Client: A single cysteine sits among the helical residues at the site on my target, a type I restriction modification DNA specificity domain-containing protein from Bacteroidales.

The target sequence: MKYGNEIFLNISDKNQTSNLPILAITQEYGAIPRDLIDYKVTVTDKSVESYKVVQIGDFIISLRSFQGGIEYSNYKGICSPAYIVLRSIIPINNIFYKYYLKTNNYIAELNRKLEGIRDGKMISYKQFSEIPLPYPTITEQNEIAKCLSVINKKLETEKLILKRYSKQKKYLLNNLLM

My starting minibinder: MKTEEEIKTAIKALKEAFSLIEKLQKNGMSEKSLKTAVRAAAAILKNYLSEEELEELFSAVKKR

Co-folded model of the target and the binder:
Amino acid sequence: MKYGNEIFLNISDKNQTSNLPILAITQEYGAIPRDLIDYKVTVTDKSVESYKVVQIGDFIISLRSFQGGIEYSNYKGICSPAYIVLRSIIPINNIFYKYYLKTNNYIAELNRKLEGIRDGKMISYKQFSEIPLPYPTITEQNEIAKCLSVINKKLETEKLILKRYSKQKKYLLNNLLM
Amino acid sequence: MKTEEEIKTAIKALKEAFSLIEKLQKNGMSEKSLKTAVRAAAAILKNYLSEEELEELFSAVKKR
């Protein structure tokens, strides 16, 4: 186990040296360029001078992280200065943490840190830093990440079916597992 | 019948997903890391299942 600040640094890089896309911070896709989700209508590129640069492999704490977890970016872009940009400072498998930071157990720990702090409702870097994270060996992280990626790919193909028949899924799962 | 067949296909995909998690155990992964892997796999599954469905599913698997 390692504390959050032993793995991730709070990054505030406002040096926008190129025309970087604005990233939407979503629960379904993580951090993703607004153009890649059905956002064709609303492009407000007013004063983005203060926006933070996000690199591929960064993690984003948002106002919704205590509900949907910390989001992963597979894209370079910019995001609101209100968000916290996390970047690893020791060897990690990014995909392992992409999925770990979305676990109910981890989100429950985030919410426990917000107890007694009602205003803002956003996890600070200090609060993030106080939560222990697993740090399996790099070999274990790689094997877990590979397994999780295969699982996600298999399930994404069935995404519409699984969501549409949630009650029937529960019934059939119980019958198959029994 | 087609709807039932689609549901069976989705359940088969979920069952295959759990067998991949069991494969990590057979490959000698530590119990601490395996517990972490199971929790991370549940995070993927919650995009497709409710929290109640996930708890029932993993409880049933654990009892095996």

Consultant: All structures and binding effects here are computed, not measured. Substitutions are in the binder, and contact partners belong to the target. Each mutant is compared with the template, the best design so far.

Client: Arginine 39 rests against Asn105. Can arginine 39 to glutamine be regarded as beneficial?

Consultant: No, it is predicted to be inconsequential. Glutamine still reaches Asn105, so the charge seems dispensable.

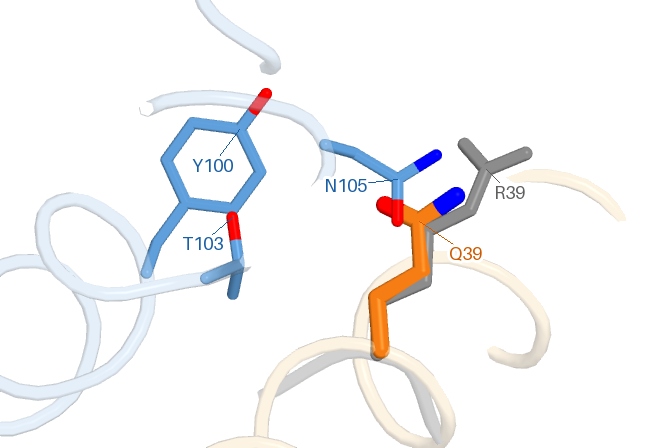
Arginine 39 to glutamine near Tyr100, Thr103 and Asn105, with old side chain gray, new orange and target residues blue. These views use one predicted model apiece and draw its polar contacts as dashes; some don't hold up in repeat predictions, and the text doesn't count them.

Client: Isoleucine 7 touches Tyr165, Gln168 and Leu172. After isoleucine 7 to leucine, is binding more or less avid?

Consultant: Apparently neither, in the model. Leucine keeps no stable contact, suggesting that patch contributes little.

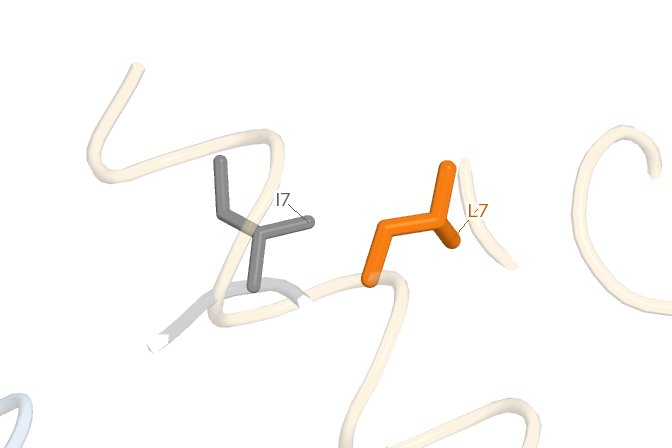
Isoleucine 7 to leucine, old binder overlaid on the new pose, with no target residue close enough to draw.

Client: Alanine 10 meets Leu162. Hypothetically, would alanine 10 to tyrosine make binding worse or better?

Consultant: Better, by prediction. The ring spans Leu155 and Leu162, probably burying more hydrophobic surface, and the binder's Tyr48 gains a hydrogen bond to Asn152. This becomes the template.

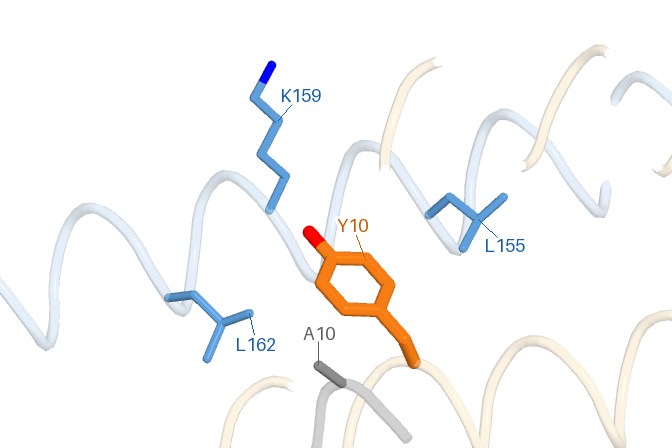
Alanine 10 to tyrosine near Leu155, Lys159 and Leu162, old binder overlaid on the new pose.

Client: Serines 30 and 33 hydrogen-bond to Glu140; isoleucine 44 contacts Tyr99, Leu148 and Asn152. Do serine 30 to histidine, serine 33 to valine and isoleucine 44 to tyrosine reduce the hold?

Consultant: Yes, the predicted hold is greatly reduced, with no reliable placement. Lost hydroxyls or crowding at 44 could be responsible.

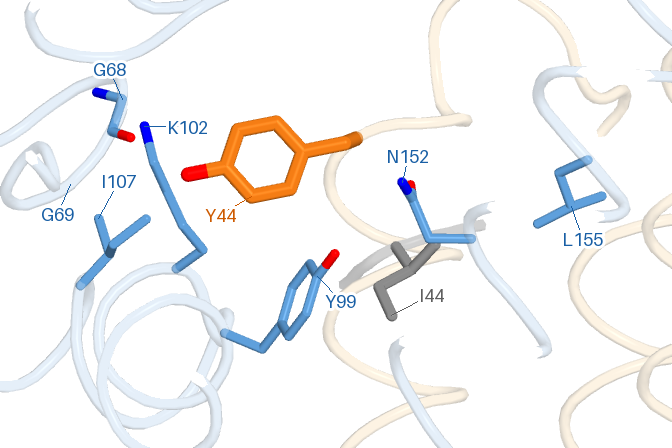
Isoleucine 44 to tyrosine, overlaid on the earlier pose, near Tyr99, Lys102, Ile107, Asn152 and Leu155.

Client: Tyrosine 10 covers Leu155 and Leu162. In which direction does tyrosine 10 to leucine push binding?

Consultant: Downward, as computed. Leucine touches Glu158 and Leu162 but misses Leu155, so the ring's reach probably matters.

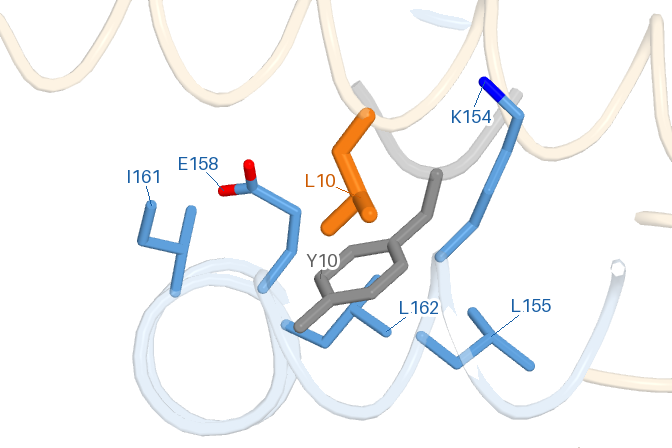
Tyrosine 10 to leucine near Leu155, Glu158 and Leu162, old binder overlaid on the new pose.

Client: Arginine 39 touches Thr103 and hydrogen-bonds to Asn105, alanine 41 grazes Leu148 and Ile151, and lysine 46 hydrogen-bonds to Asn104 and Lys102's backbone. Real talk, are arginine 39 to glutamate, alanine 41 to valine and lysine 46 to glutamine bad news?

Consultant: No, the prediction is neutral. Valine skims Leu148, and both asparagines keep their hydrogen bonds, perhaps making up for the lost contacts.

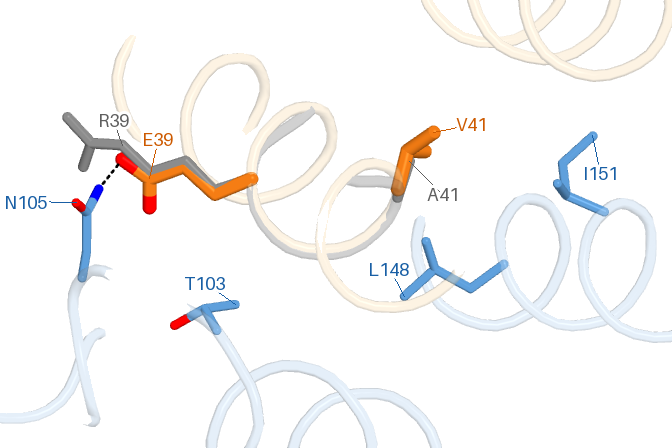
Arginine 39 to glutamate and alanine 41 to valine near Thr103, Asn105, Leu148 and Ile151.

Client: Leucine 20 lies against Val150, and lysine 32 against Met1. Can leucine 20 to asparagine with lysine 32 to glutamate be considered beneficial?

Consultant: No, the pair is predicted to be detrimental. Both contacts fade. Polar asparagine plausibly suits greasy Cys147 and Val150 poorly, though its effect isn't isolated.

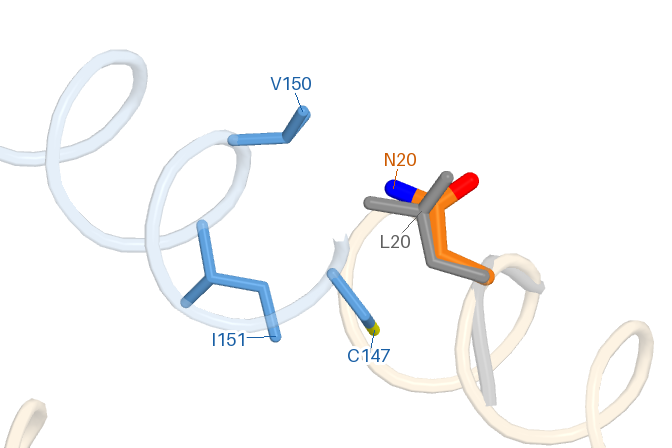
Leucine 20 to asparagine near Cys147, Val150 and Ile151.

Client: Alanine 37 touches Ile144. After alanine 37 to valine, is the target bound more or less avidly?

Consultant: Modelled binding looks unchanged. Valine keeps Ile144 and seems to fit, though the binder's Ser30 loses its side-chain bond to Glu140.

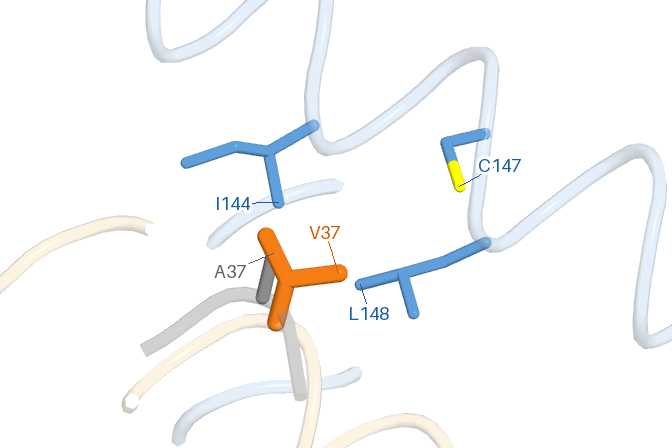
Alanine 37 to valine near Ile144, Cys147 and Leu148.

Client: Alanine 17 meets Ile151, and alanine 40 meets Tyr99 and Leu148. Tyrosine 48 hydrogen-bonds to Asn152 and contacts Leu155, Glu156 and Lys159. Would alanine 17 to leucine, alanine 40 to phenylalanine and tyrosine 48 to leucine make binding worse or better?

Consultant: Far worse, by prediction, and no trustworthy complex emerges. Overfilling the alanine positions or losing the tyrosine could each explain it.

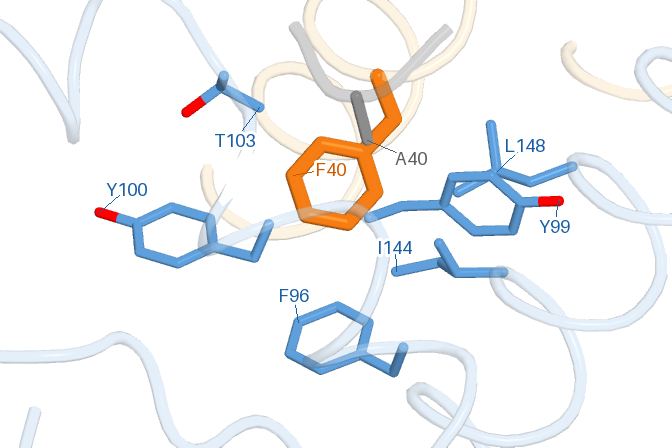
Alanine 40 to phenylalanine near Phe96, Tyr99, Tyr100 and Leu148.

Client: Glutamate 6 touches Leu162; leucine 24 touches Glu143 and Cys147. Do glutamate 6 to glutamine and leucine 24 to methionine weaken the hold?

Consultant: Yes, the computed hold weakens. Those contacts persist and methionine adds Ile144, but the binder's Ser30 and Tyr48 each lose a hydrogen bond, a possible cause.

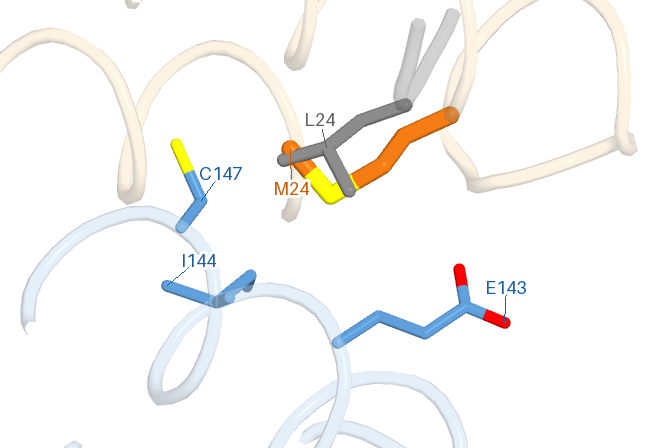
Leucine 24 to methionine near Glu143, Ile144 and Cys147.

Client: Alanine 40 and isoleucine 44 share Tyr99 and Leu148, the isoleucine also meets Asn152, and arginine 64 has no lasting partner. Which way do alanine 40 to threonine, isoleucine 44 to valine and arginine 64 to glutamate push binding?

Consultant: Downward, in the prediction. Threonine adds Tyr100, valine keeps the same partners and glutamate finds none. The contacts offer no clear explanation, though valine may fill its space less well.

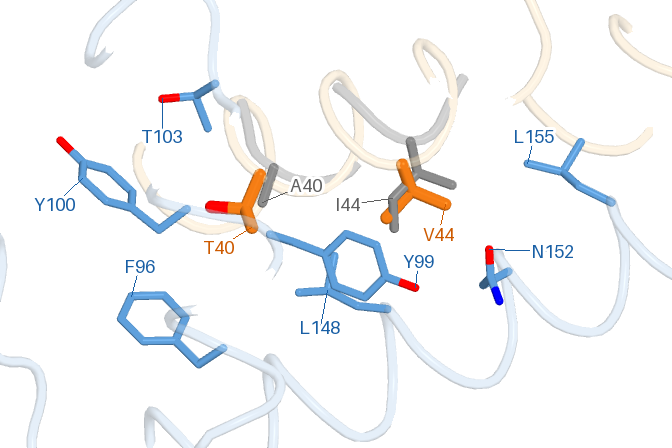
Isoleucine 44 to valine and alanine 40 to threonine near Tyr99, Tyr100, Leu148 and Asn152.

Client: Tyrosine 48 engages Asn152, Leu155, Glu156 and Lys159. Is tyrosine 48 to threonine bad news?

Consultant: Yes, predicted binding suffers badly. Threonine holds none of those partners, and the binder's Tyr10 loses Leu155. The long aromatic side chain appears to be an anchor.

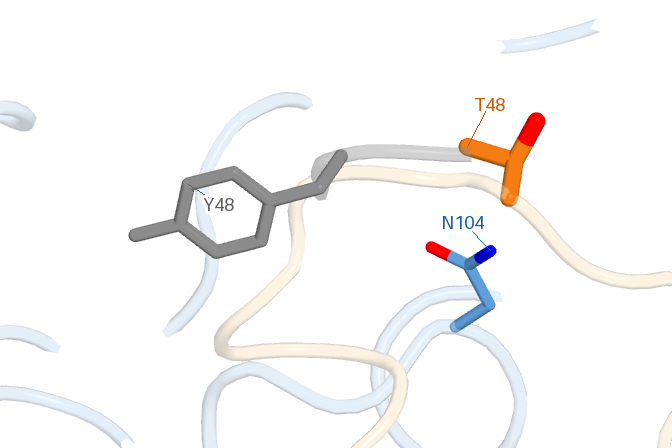
Tyrosine 48 to threonine with Asn104, old binder overlaid on the new pose.

Client: Glutamate 5 brushes Tyr165, glutamate 16 forms a salt bridge with Lys154, and alanine 40 faces Tyr99 and Leu148. Are glutamate 5 to isoleucine, glutamate 16 to glutamine and alanine 40 to histidine beneficial?

Consultant: No, they are predicted to be highly detrimental, leaving the binder's position uncertain. A ring at 40 is again suspect, but so is removing the salt bridge.

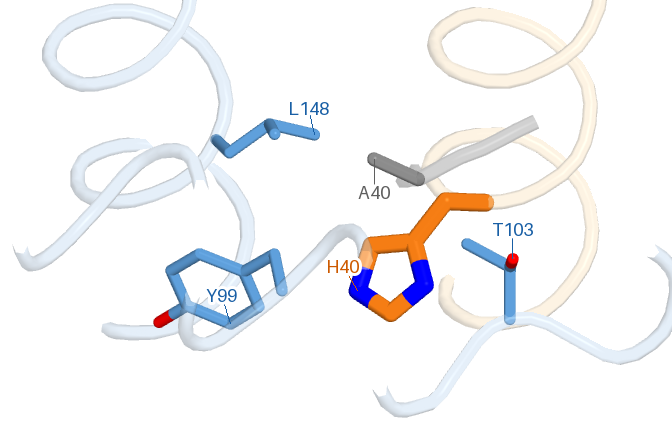
Alanine 40 to histidine near Tyr99, Thr103 and Leu148.

Client: Threonine 9 contacts Glu158 and Leu162, alanine 40 contacts Tyr99 and Leu148, and alanine 41 grazes Leu148 and Ile151. After threonine 9 to isoleucine, alanine 40 to threonine and alanine 41 to valine, is binding more or less avid?

Consultant: More avid, the model suggests, and all three enter the template. Isoleucine keeps the same partners, threonine adds Tyr100, and valine skims Cys147 and Leu148. Lys159 gains a salt bridge from the binder's Glu6 and a hydrogen bond from its Tyr10. Snugger packing may help, but no substitution earns sole credit.

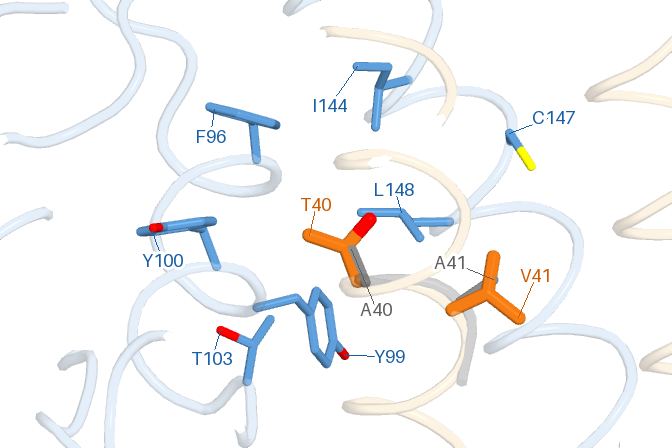
Alanine 40 to threonine and alanine 41 to valine near Tyr99, Tyr100, Cys147 and Leu148.

Client: Arginine 39 hydrogen-bonds to Asn105 in this template. Would arginine 39 to glutamine be worse or better here?

Consultant: Neither, as predicted. Glutamine touches Asn105 without the hydrogen bond, which therefore seems to matter little.

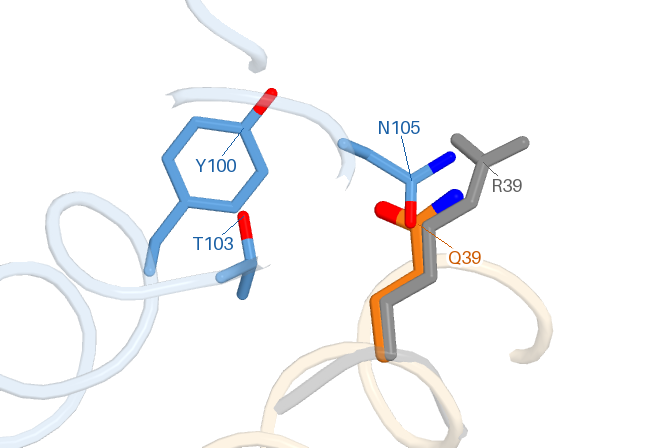
Arginine 39 to glutamine near Tyr100, Thr103 and Asn105.

Client: Leucine 20 covers Cys147 and Val150; methionine 29 covers Glu140 and Ile144. Do leucine 20 to isoleucine and methionine 29 to tyrosine loosen the hold?

Consultant: Yes, the predicted hold drops sharply, with no dependable binding arrangement. Earlier branching at 20 or a rigid ring at 29 may spoil the fit.

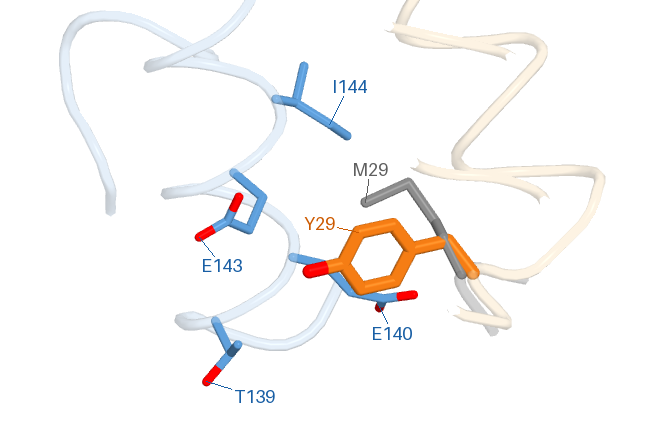
Methionine 29 to tyrosine near Thr139, Glu140, Glu143 and Ile144.

Client: Threonine 36 touches Phe96 and Tyr100, while asparagine 47 grazes Gln27. Where do threonine 36 to tyrosine and asparagine 47 to glutamine push binding?

Consultant: Upward, by computation, and both join the template. Tyrosine keeps the aromatic partners and adds Pro134 and Pro136; glutamine only brushes Glu28, Tyr99 and Asn152. Rings nestle well against prolines, so tyrosine is the likelier contributor, though it isn't isolated.

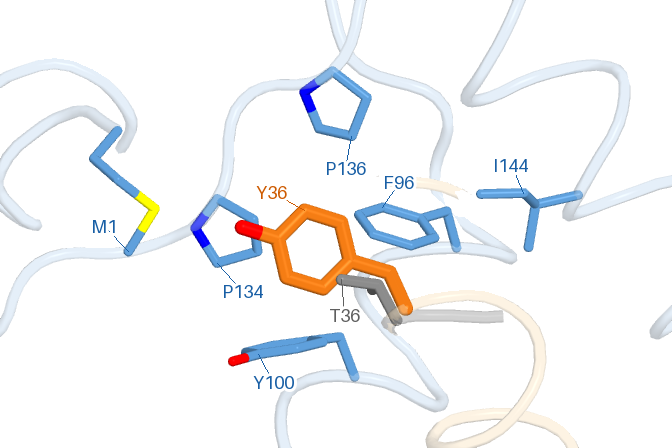
Threonine 36 to tyrosine near Phe96, Tyr100, Pro134 and Pro136.

Client: Isoleucine 9 meets Glu158 and Leu162, arginine 39 hydrogen-bonds to Asn105, and alanine 43 meets Tyr99 and Thr103. Are isoleucine 9 to valine, arginine 39 to lysine and alanine 43 to methionine bad news?

Consultant: Yes, modelled binding suffers greatly. Valine keeps its partners, lysine touches Asn105 without bonding, and methionine adds Lys102. The binder's Lys46 loses its bond to Lys102's backbone, and its Tyr10 the one to Lys159. Since position 39 tolerates glutamine, crowding by methionine is a reasonable guess.

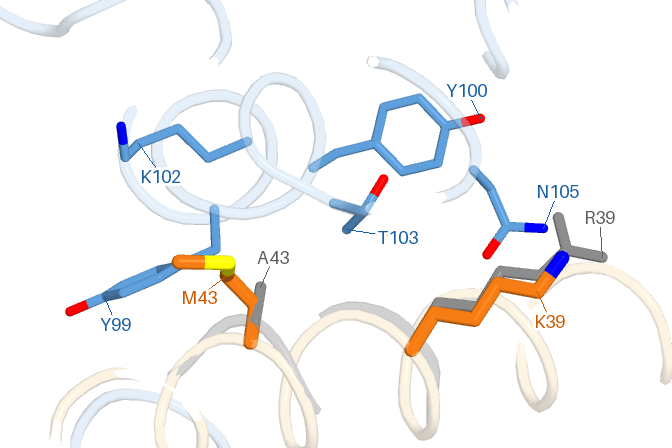
Alanine 43 to methionine and arginine 39 to lysine near Tyr99, Lys102, Thr103 and Asn105.

Client: Which design comes out best overall?

Consultant: The one with Ile9, Tyr10, Tyr36, Thr40, Val41 and Gln47. It is predicted to bind far better than the start, with a confidently modelled interface.

Its sequence: MKTEEEIKIYIKALKEAFSLIEKLQKNGMSEKSLKYAVRTVAAILKQYLSEEELEELFSAVKKR

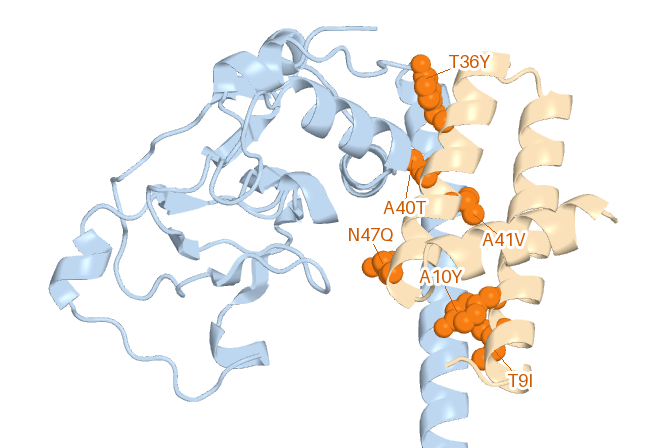
The final complex, target pale blue and binder pale orange, with side chains that differ from the start as orange spheres.

Client: What does this target want from a binder?

Consultant: The predictions favor tyrosines at binder positions 10 and 48, against Leu155 and Lys159; single substitutions support both. Combined changes suggest another tyrosine at 36, by the aromatic and proline patch, and small residues at 40 and 43 beside Tyr99.

Less directly, they favor keeping the binder's hydrophobic Leu20, Leu24, Met29 and Ile44 along the helix bearing Cys147, its Ser30 and Ser33 bonded to Glu140, and its Glu6 and Glu16 paired with Lys159 and Lys154. Positions 7, 37 and 39 show some latitude. The predictions argue against shortening either tyrosine at 10 or 48 and, more tentatively, against a polar residue at 20, rings at 29, 40 or 44, and bulk at 43.